Mutations in a minibinder against a Brevundimonas PilZ domain protein

The binder covers a surface of the target, a PilZ domain-containing protein from Brevundimonas, where a proline-alanine turn joins two strands. A helical segment and a loop lie alongside the turn, and the site mixes nonpolar side chains with charged ones and exposed backbone.

Target sequence: MSIERRLEPRSAIEGRALIVAPAVEHTCRLIDQSRSGLRIRLDRSVSLPREGFIVDLPTGIATPVQIVWQKGMEAGLKRTGEGATLRGLVPSRLIAVRDAWQRAGGR

Starting binder, a helical protein of 73 residues: QVRALSPAEREEFARALRAIGLDADESKRRYNEGDTDERWALAREIRRRLEAAGLPVQRNWELFNNYFRYNRQ

Modelled complex:
Amino acid sequence: MSIERRLEPRSAIEGRALIVAPAVEHTCRLIDQSRSGLRIRLDRSVSLPREGFIVDLPTGIATPVQIVWQKGMEAGLKRTGEGATLRGLVPSRLIAVRDAWQRAGGR
Amino acid sequence: QVRALSPAEREEFARALRAIGLDADESKRRYNEGDTDERWALAREIRRRLEAAGLPVQRNWELFNNYFRYNRQ
Repeated sequence: MSIERRLEPRSAIEGRALIVAPAVEHTCRLIDQSRSGLRIRLDRSVSLPREGFIVDLPTGIATPVQIVWQKGMEAGLKRTGEGATLRGLVPSRLIAVRDAWQRAGGR
Repeated sequence: QVRALSPAEREEFARALRAIGLDADESKRRYNEGDTDERWALAREIRRRLEAAGLPVQRNWELFNNYFRYNRQ
């Protein structure tokens, strides 16, 4: 059992990710994460909507999120559902997310 | 956050919309009054038309998003 589960700590990570929403498709870095939340850094200041998906680029796991704050090139996200793989069959609403992941070099 | 478009950016955006056959007011209403599926469908349509016209997708999406969300109540 890992130590990170005792206090719900935030882990510093440098994961390549993609934030996806209607008319939004931007690469970003996962700065840290906890059970319920994520902090990301964008490579430029862009407008994010209230809801979208965060895609882990290496794994193709898309997680629905709410953008709860944005300050400069950083944003805080809350997970609003379970992650789903973009590999294989996807529901129709995830097709656009899978297309965005593939454009960013996924699979 | 969203920002006001400069005069040059507004002209750039207006030209792009006309080149792909979309009306700015109609697109704004469709985006803001639609449900999640309509917003995804609009984004897909805009991407398709921009690609067909040889216009940059990410740049024009940024202009679109700032135009539609700036000063919303």

Every structure and outcome here is computed, so the verdicts reflect predicted interface scores and no affinity has been measured. Each mutant is made from, and compared with, the best design so far, called the working design.

Mutant 1. What does the charge reversal Arg69Glu do in the binder's fourth helix? Result: It is predicted to boost binding, and this mutant becomes the working design. Arginine hydrogen-bonds to target Ser47 and rests against target Pro49, whereas glutamate keeps only the proline contact. The binder shifts, its Val2 forming a backbone hydrogen bond with target Leu48 and its Arg39 leaving target Pro22. A long, positive side chain may be poorly suited to this target loop, which carries arginines of its own.

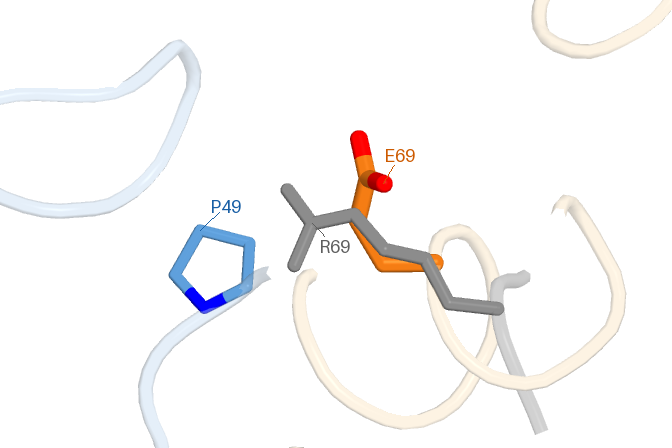
Arg69Glu beside target Pro49, with the old binder laid onto the new pose, the old side chain gray, the new one orange and the target blue. The close-ups each come from a single predicted structure, whose polar contacts are dashed; the discussion ignores those that don't recur across predictions.

Mutant 2. How does Asn65Trp, one turn earlier in that helix, fare? Result: It brings a large predicted loss. Asparagine hydrogen-bonds to the backbone of target Ser47 and lies against target Pro49. With tryptophan the binder cannot be placed reliably, which suggests that the bulky ring does not fit where a small polar group meets the target's main chain.

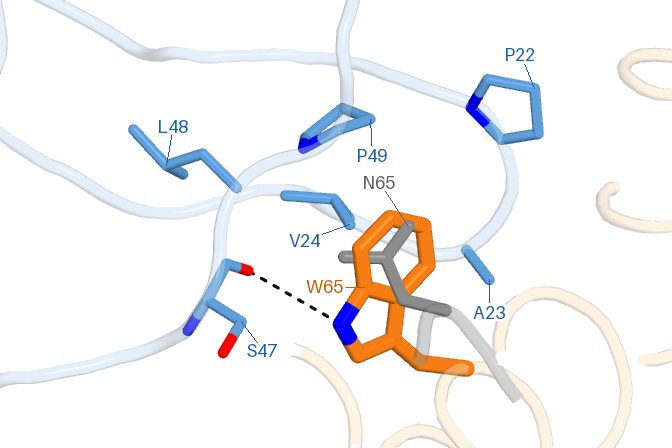
Asn65Trp with target Pro22, Ala23, Val24, Ser47, Leu48 and Pro49.

Mutant 3. What happens when Asp37Glu lengthens an acidic side chain in the third helix? Result: The score is essentially unchanged, and the working design stays. Aspartate only grazes target Ser92 and Arg93, and glutamate grazes Ser92 alone, so the position appears peripheral. An added backbone hydrogen bond from binder Gln1 to target Ser47 brings no evident benefit.

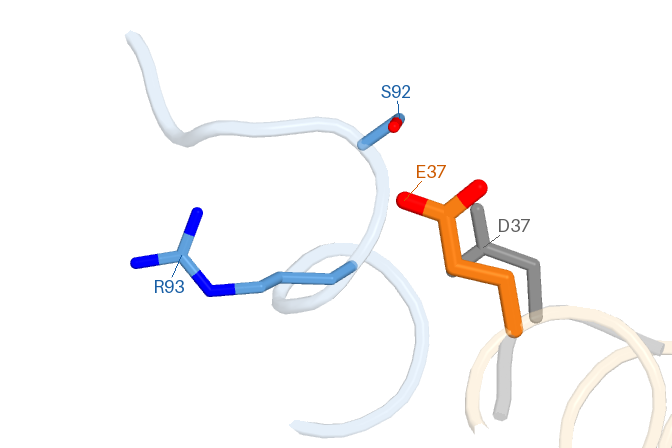
Asp37Glu near target Ser92 and Arg93.

Mutant 4. What comes of adding an aromatic ring to the first helix with Ala19Phe? Result: Predicted binding holds level, and alanine is retained. Neither residue makes lasting contact with the target, so the ring presumably has nothing to offer the interface.

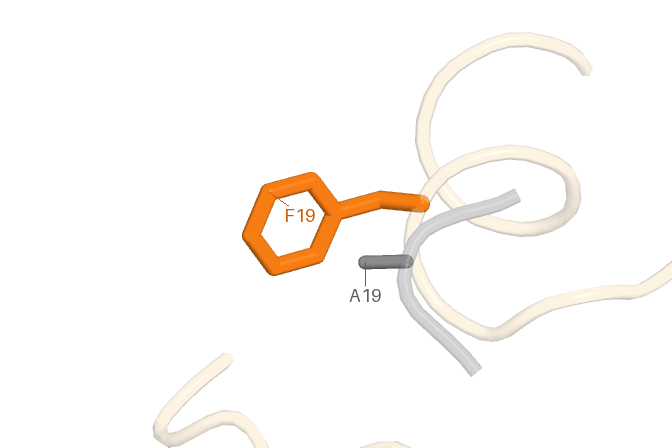
Ala19Phe, with no target residue close enough to draw.

Mutant 5. Does shortening the side chain with Glu69Ala matter? Result: The two designs score about alike, and glutamate stays. Alanine gives up the contact with target Pro49, while binder Arg39 and Ala43 meet target Pro22 and Ala23, and binder Glu62 forms a salt bridge with target Arg44. The gain in mutant 1 therefore probably owes more to removing arginine than to adding a negative charge.

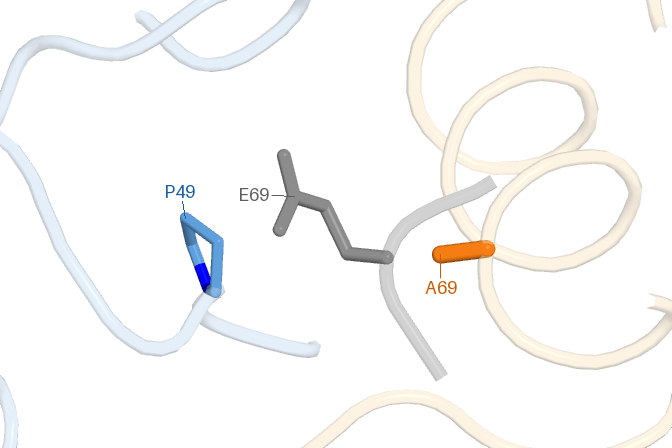
Glu69Ala beside target Pro49.

Mutant 6. What about an aromatic residue at the same position, Glu69Trp? Result: This mutant is far inferior by the score. Tryptophan still touches target Pro49, but the binder moves. Its Gln1 and Val2 lose their backbone hydrogen bonds with target Gln70 and Leu48, and its Trp40 leaves target Val97. New contacts with target Ser45, Ser47 and Pro22 do not compensate. Making room for the ring seems to disturb other parts of the interface.

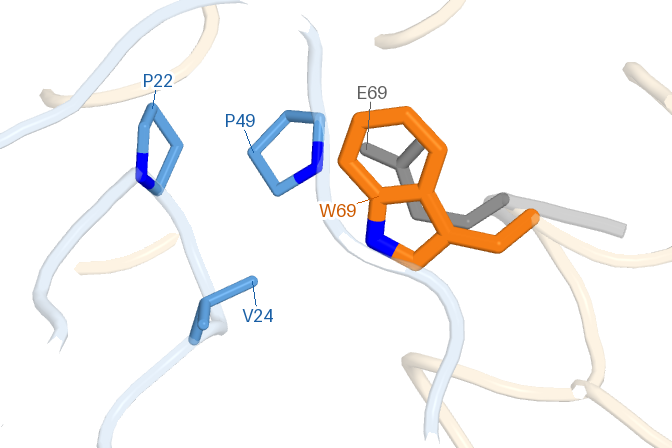
Glu69Trp with target Pro22, Val24 and Pro49, the old binder laid onto the new pose.

Mutant 7. How does the fourth helix take Asn66His? Result: The mutation is predicted to diminish binding. Asparagine hydrogen-bonds to target Ser47, which histidine merely brushes. The missing bond need not be the cause, since the rigid imidazole ring may itself sit awkwardly beside the target loop.

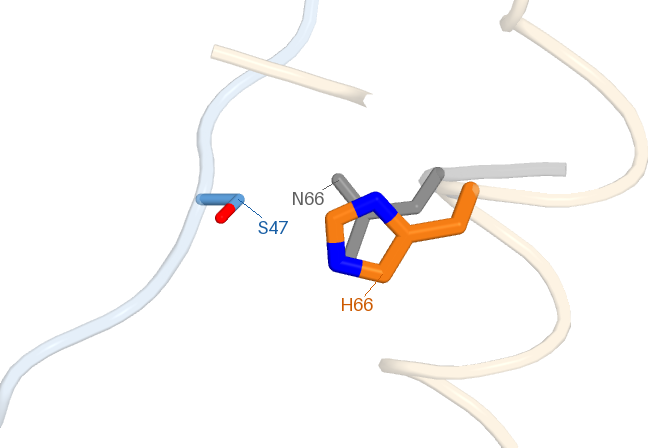
Asn66His beside target Ser47.

Mutant 8. What follows when Trp40Asn puts a small amide in the third helix? Result: Predicted binding falls sharply. Tryptophan lies against target Val20, Ala21, Pro22, Phe53, Ala96 and Val97, a nonpolar patch spanning the strands and the helix. With asparagine, no dependable arrangement of the complex emerges. A short polar side chain is probably unable to cover this patch and shield it from water.

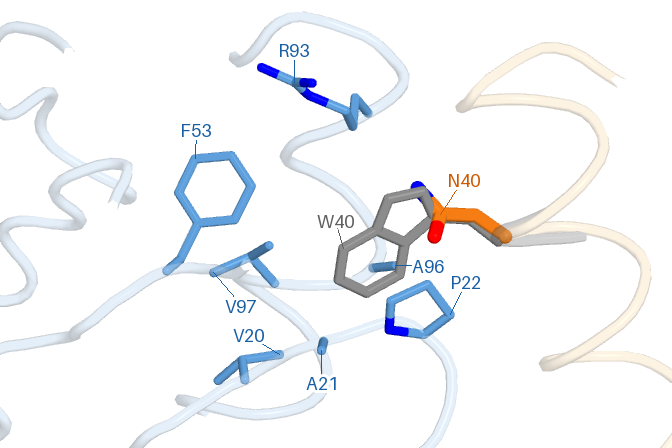
Trp40Asn laid onto the earlier design's pose, with target Val20, Ala21, Pro22, Phe53, Arg93, Ala96 and Val97.

Mutant 9. What is the effect of Val2Leu in the binder's N-terminal loop? Result: It is neutral by the score and is not kept. Valine shares a backbone hydrogen bond with target Leu48, whereas leucine packs against that residue. Binder Gln1 gains a hydrogen bond to target Ser47, and binder Arg44 reaches target Ala96. These exchanges appear to balance out.

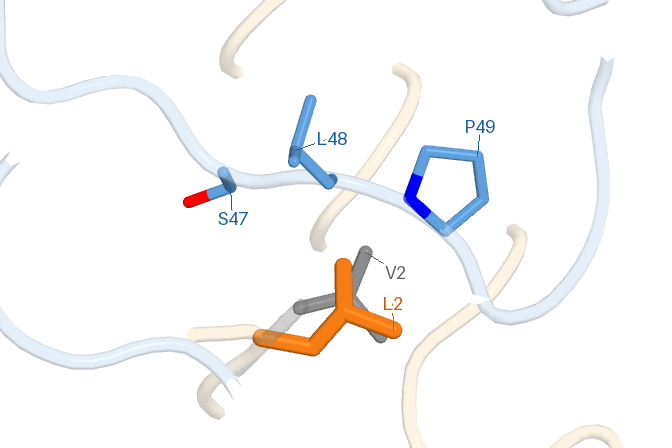
Val2Leu alongside target Ser47, Leu48 and Pro49.

Mutant 10. How does a branched, nonpolar side chain perform in Glu69Ile? Result: The outcome is a predicted loss. Isoleucine keeps the contact with target Pro49, and the same additional contacts appear as with alanine. Here, however, the binder shifts and its Val2 loses the backbone bond with target Leu48. Branching close to the helix backbone may be harder to accommodate than either alanine or a flexible glutamate.

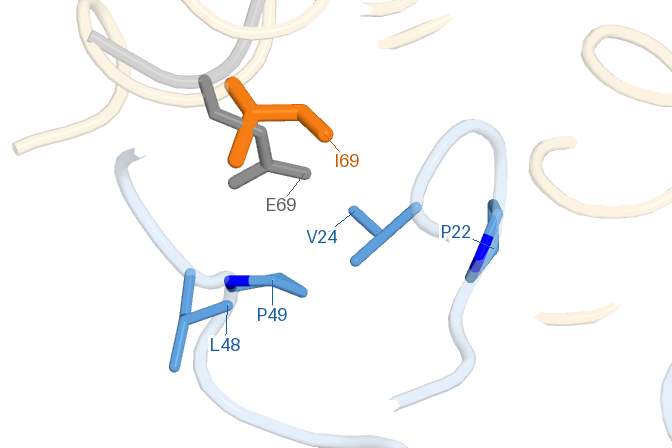
Glu69Ile with target Pro22, Val24, Leu48 and Pro49, the old binder laid onto the new pose.

Mutant 11. What does Trp61Met do in the fourth helix? Result: The mutant is superior by the score and takes over as the working design. Both side chains rest on target Ala23. With methionine, binder Asn65 reaches target Val24, binder Gln1 hydrogen-bonds to target Ser47, and binder Arg47 stops pressing against the like-charged target Arg103. A slimmer, flexible side chain may let the helix settle more comfortably on the target's turn.

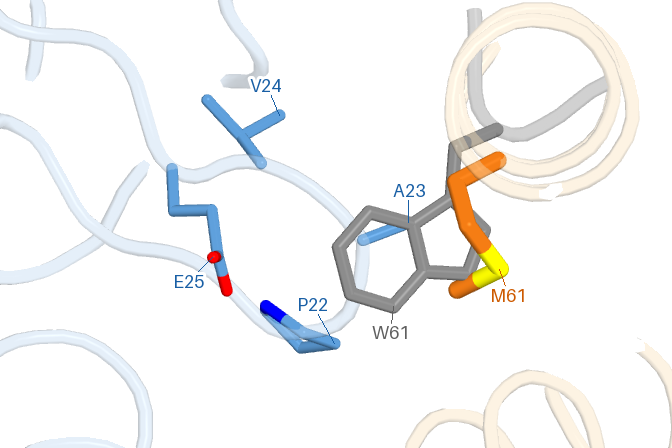
Trp61Met with target Pro22, Ala23, Val24 and Glu25.

Mutant 12. What happens when Phe64Ala removes a ring one turn further along? Result: There is a large predicted gain, and the mutation joins the working design. Phenylalanine packs against target Ala23, which alanine hardly reaches. In exchange, binder Tyr31, Arg47 and Glu62 gain packing with target Pro22, Glu25 and His26, respectively. The ring may act as a spacer whose removal lets several binder helices close around the turn.

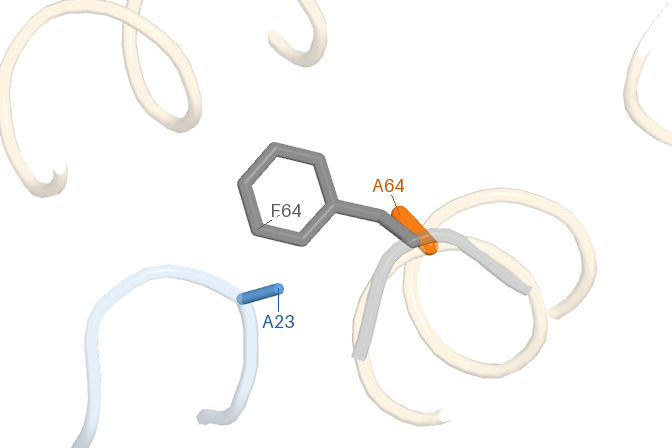
Phe64Ala beside target Ala23.

Mutant 13. Does Gln1Met, at the very start of the binder, make a difference? Result: Hardly any shows in the score, so glutamine remains. Its backbone hydrogen-bonds to target Ser47 and Gln70. Methionine keeps the latter bond and lies against target Arg50, Ile67 and Gln70, but neither it nor binder Asn66 bonds to Ser47. The added packing may simply offset the lost polar contacts.

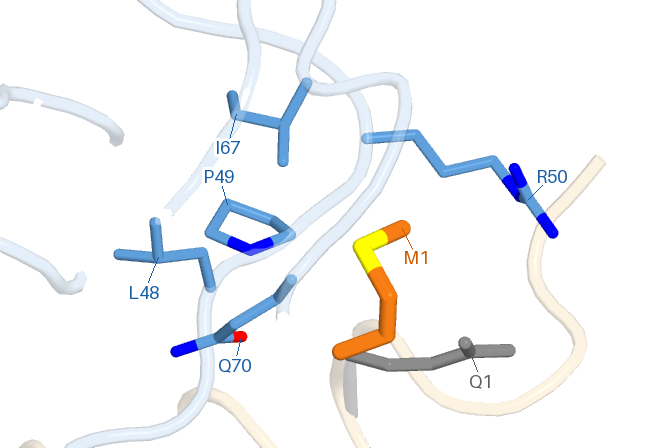
Gln1Met with target Leu48, Pro49, Arg50, Ile67 and Gln70.

Mutant 14. And Ser6Thr, which adds a methyl group in the N-terminal loop? Result: Predicted binding is much the same, and the mutation is not adopted. Neither side chain engages the target consistently, which fits the lack of effect.

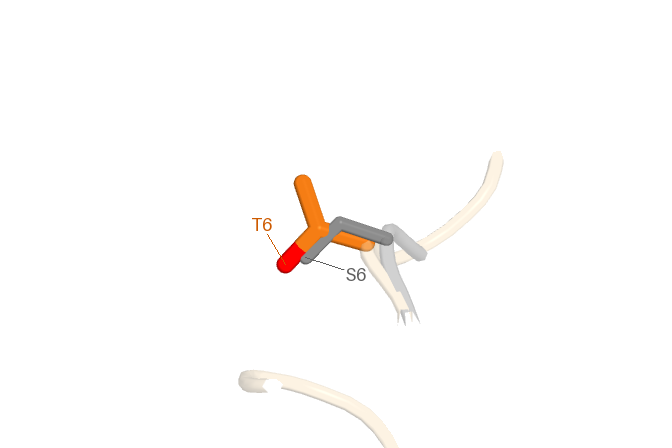
Ser6Thr, with no target residue near enough to show.

Mutant 15. What comes of swapping an amide for a hydrocarbon with Asn66Leu? Result: The mutant roughly ties with the working design, which stays. Leucine only skims target Ser47 in place of the hydrogen bond, and binder Gln1 loses its bonds to target Ser47 and Gln70. These bonds appear dispensable in this design.

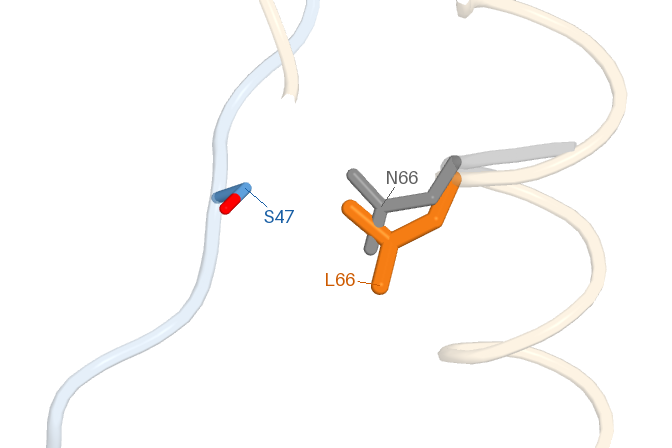
Asn66Leu beside target Ser47.

Mutant 16. How does Ala43Val fare where the third helix faces the target's turn? Result: It yields neither a predicted gain nor a loss, and alanine is kept. Valine adds target Ala23 to the existing contact with target Pro22, but binder Tyr31, Arg47 and Glu62 lose the packing they gained in mutant 12. Extra bulk seems to buy a local contact at the expense of others.

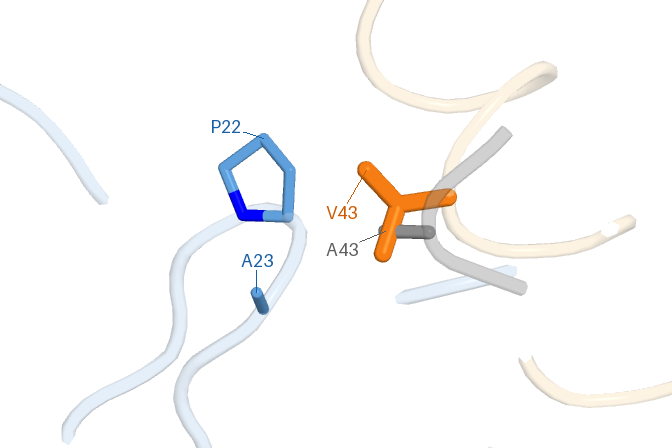
Ala43Val with target Pro22 and Ala23.

Mutant 17. What does a shorter polar side chain do in Asn66Ser? Result: The score scarcely moves, leaving asparagine in place. Serine touches target Ser47 only lightly, without the hydrogen bond. Binder Gln1 loses its bonds to target Ser47 and Gln70, while binder Val2 and Arg3 take up contacts with Ser47. Since serine and leucine are both tolerated, histidine's predicted loss may stem from its ring, although that mutation belongs to an earlier working design.

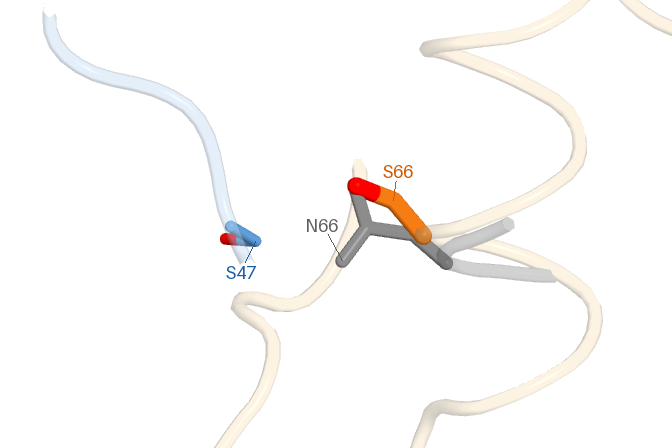
Asn66Ser beside target Ser47.

Mutant 18. What happens when Trp40Leu exchanges an aromatic side chain for an aliphatic one? Result: The two are on a par by the score, and tryptophan stays. Leucine covers less of the nonpolar patch, keeping target Pro22 and Ala96 and adding target Arg93. Binder Asp37, Arg39 and Arg44 gain packing with target Arg93, Pro22 and Ile95, while binder Glu62 leaves target His26. Set beside Trp40Asn, this suggests that nonpolar character matters more here than the ring itself.

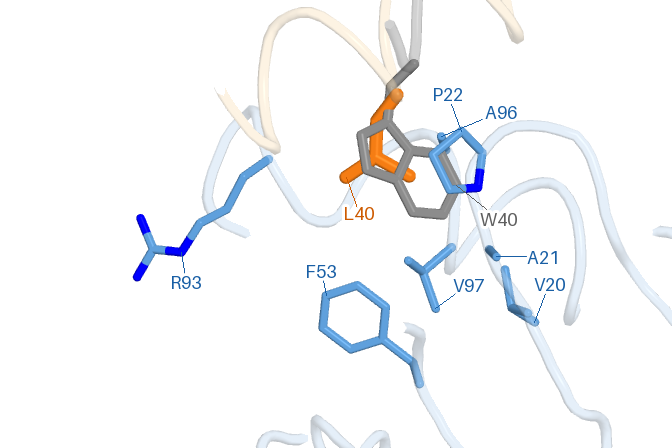
Trp40Leu with target Val20, Ala21, Pro22, Phe53, Arg93, Ala96 and Val97.

The best design overall is mutant 12, which carries Arg69Glu, Trp61Met and Phe64Ala. It is far superior to the start by the score, and its interface is predicted with confidence.

Final sequence: QVRALSPAEREEFARALRAIGLDADESKRRYNEGDTDERWALAREIRRRLEAAGLPVQRNMELANNYFEYNRQ

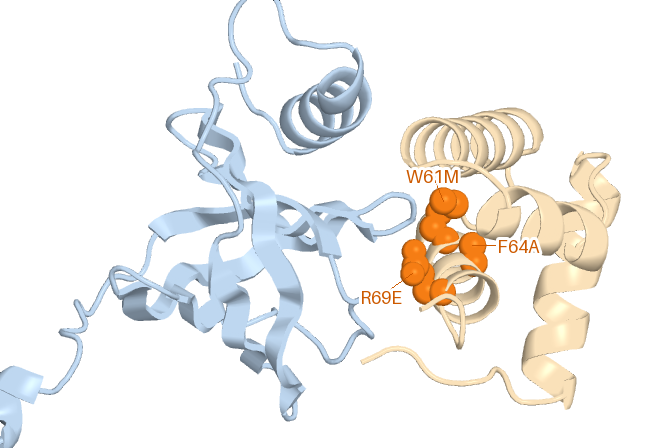
The final complex, with the target pale blue, the binder pale orange and the side chains that differ from the start as orange spheres.

What does this target want from a binder? The predictions favor a sizeable nonpolar side chain at binder position 40, either tryptophan or leucine, on the patch around target Pro22 and Ala96. Facing target Ala23 they favor modest bulk, with methionine at binder position 61 and alanine at 64. Along the target loop from Ser47 to Pro49, they favor keeping asparagine at binder position 65 and using glutamate or alanine at 69.

In the final model, salt bridges join binder Arg44, Arg47 and Glu62 to target Asp99, Glu25 and Arg44, respectively, though no mutant tests these residues directly. The binder's first two residues add backbone hydrogen bonds and tolerate the substitutions tried.

The predictions argue against a small polar residue such as asparagine at binder position 40, the aromatic residues tried at 61, 64 and 65, histidine at 66, and arginine, isoleucine or tryptophan at 69. Overall they favor covering the nonpolar patch while keeping the fourth helix slim where it meets the target.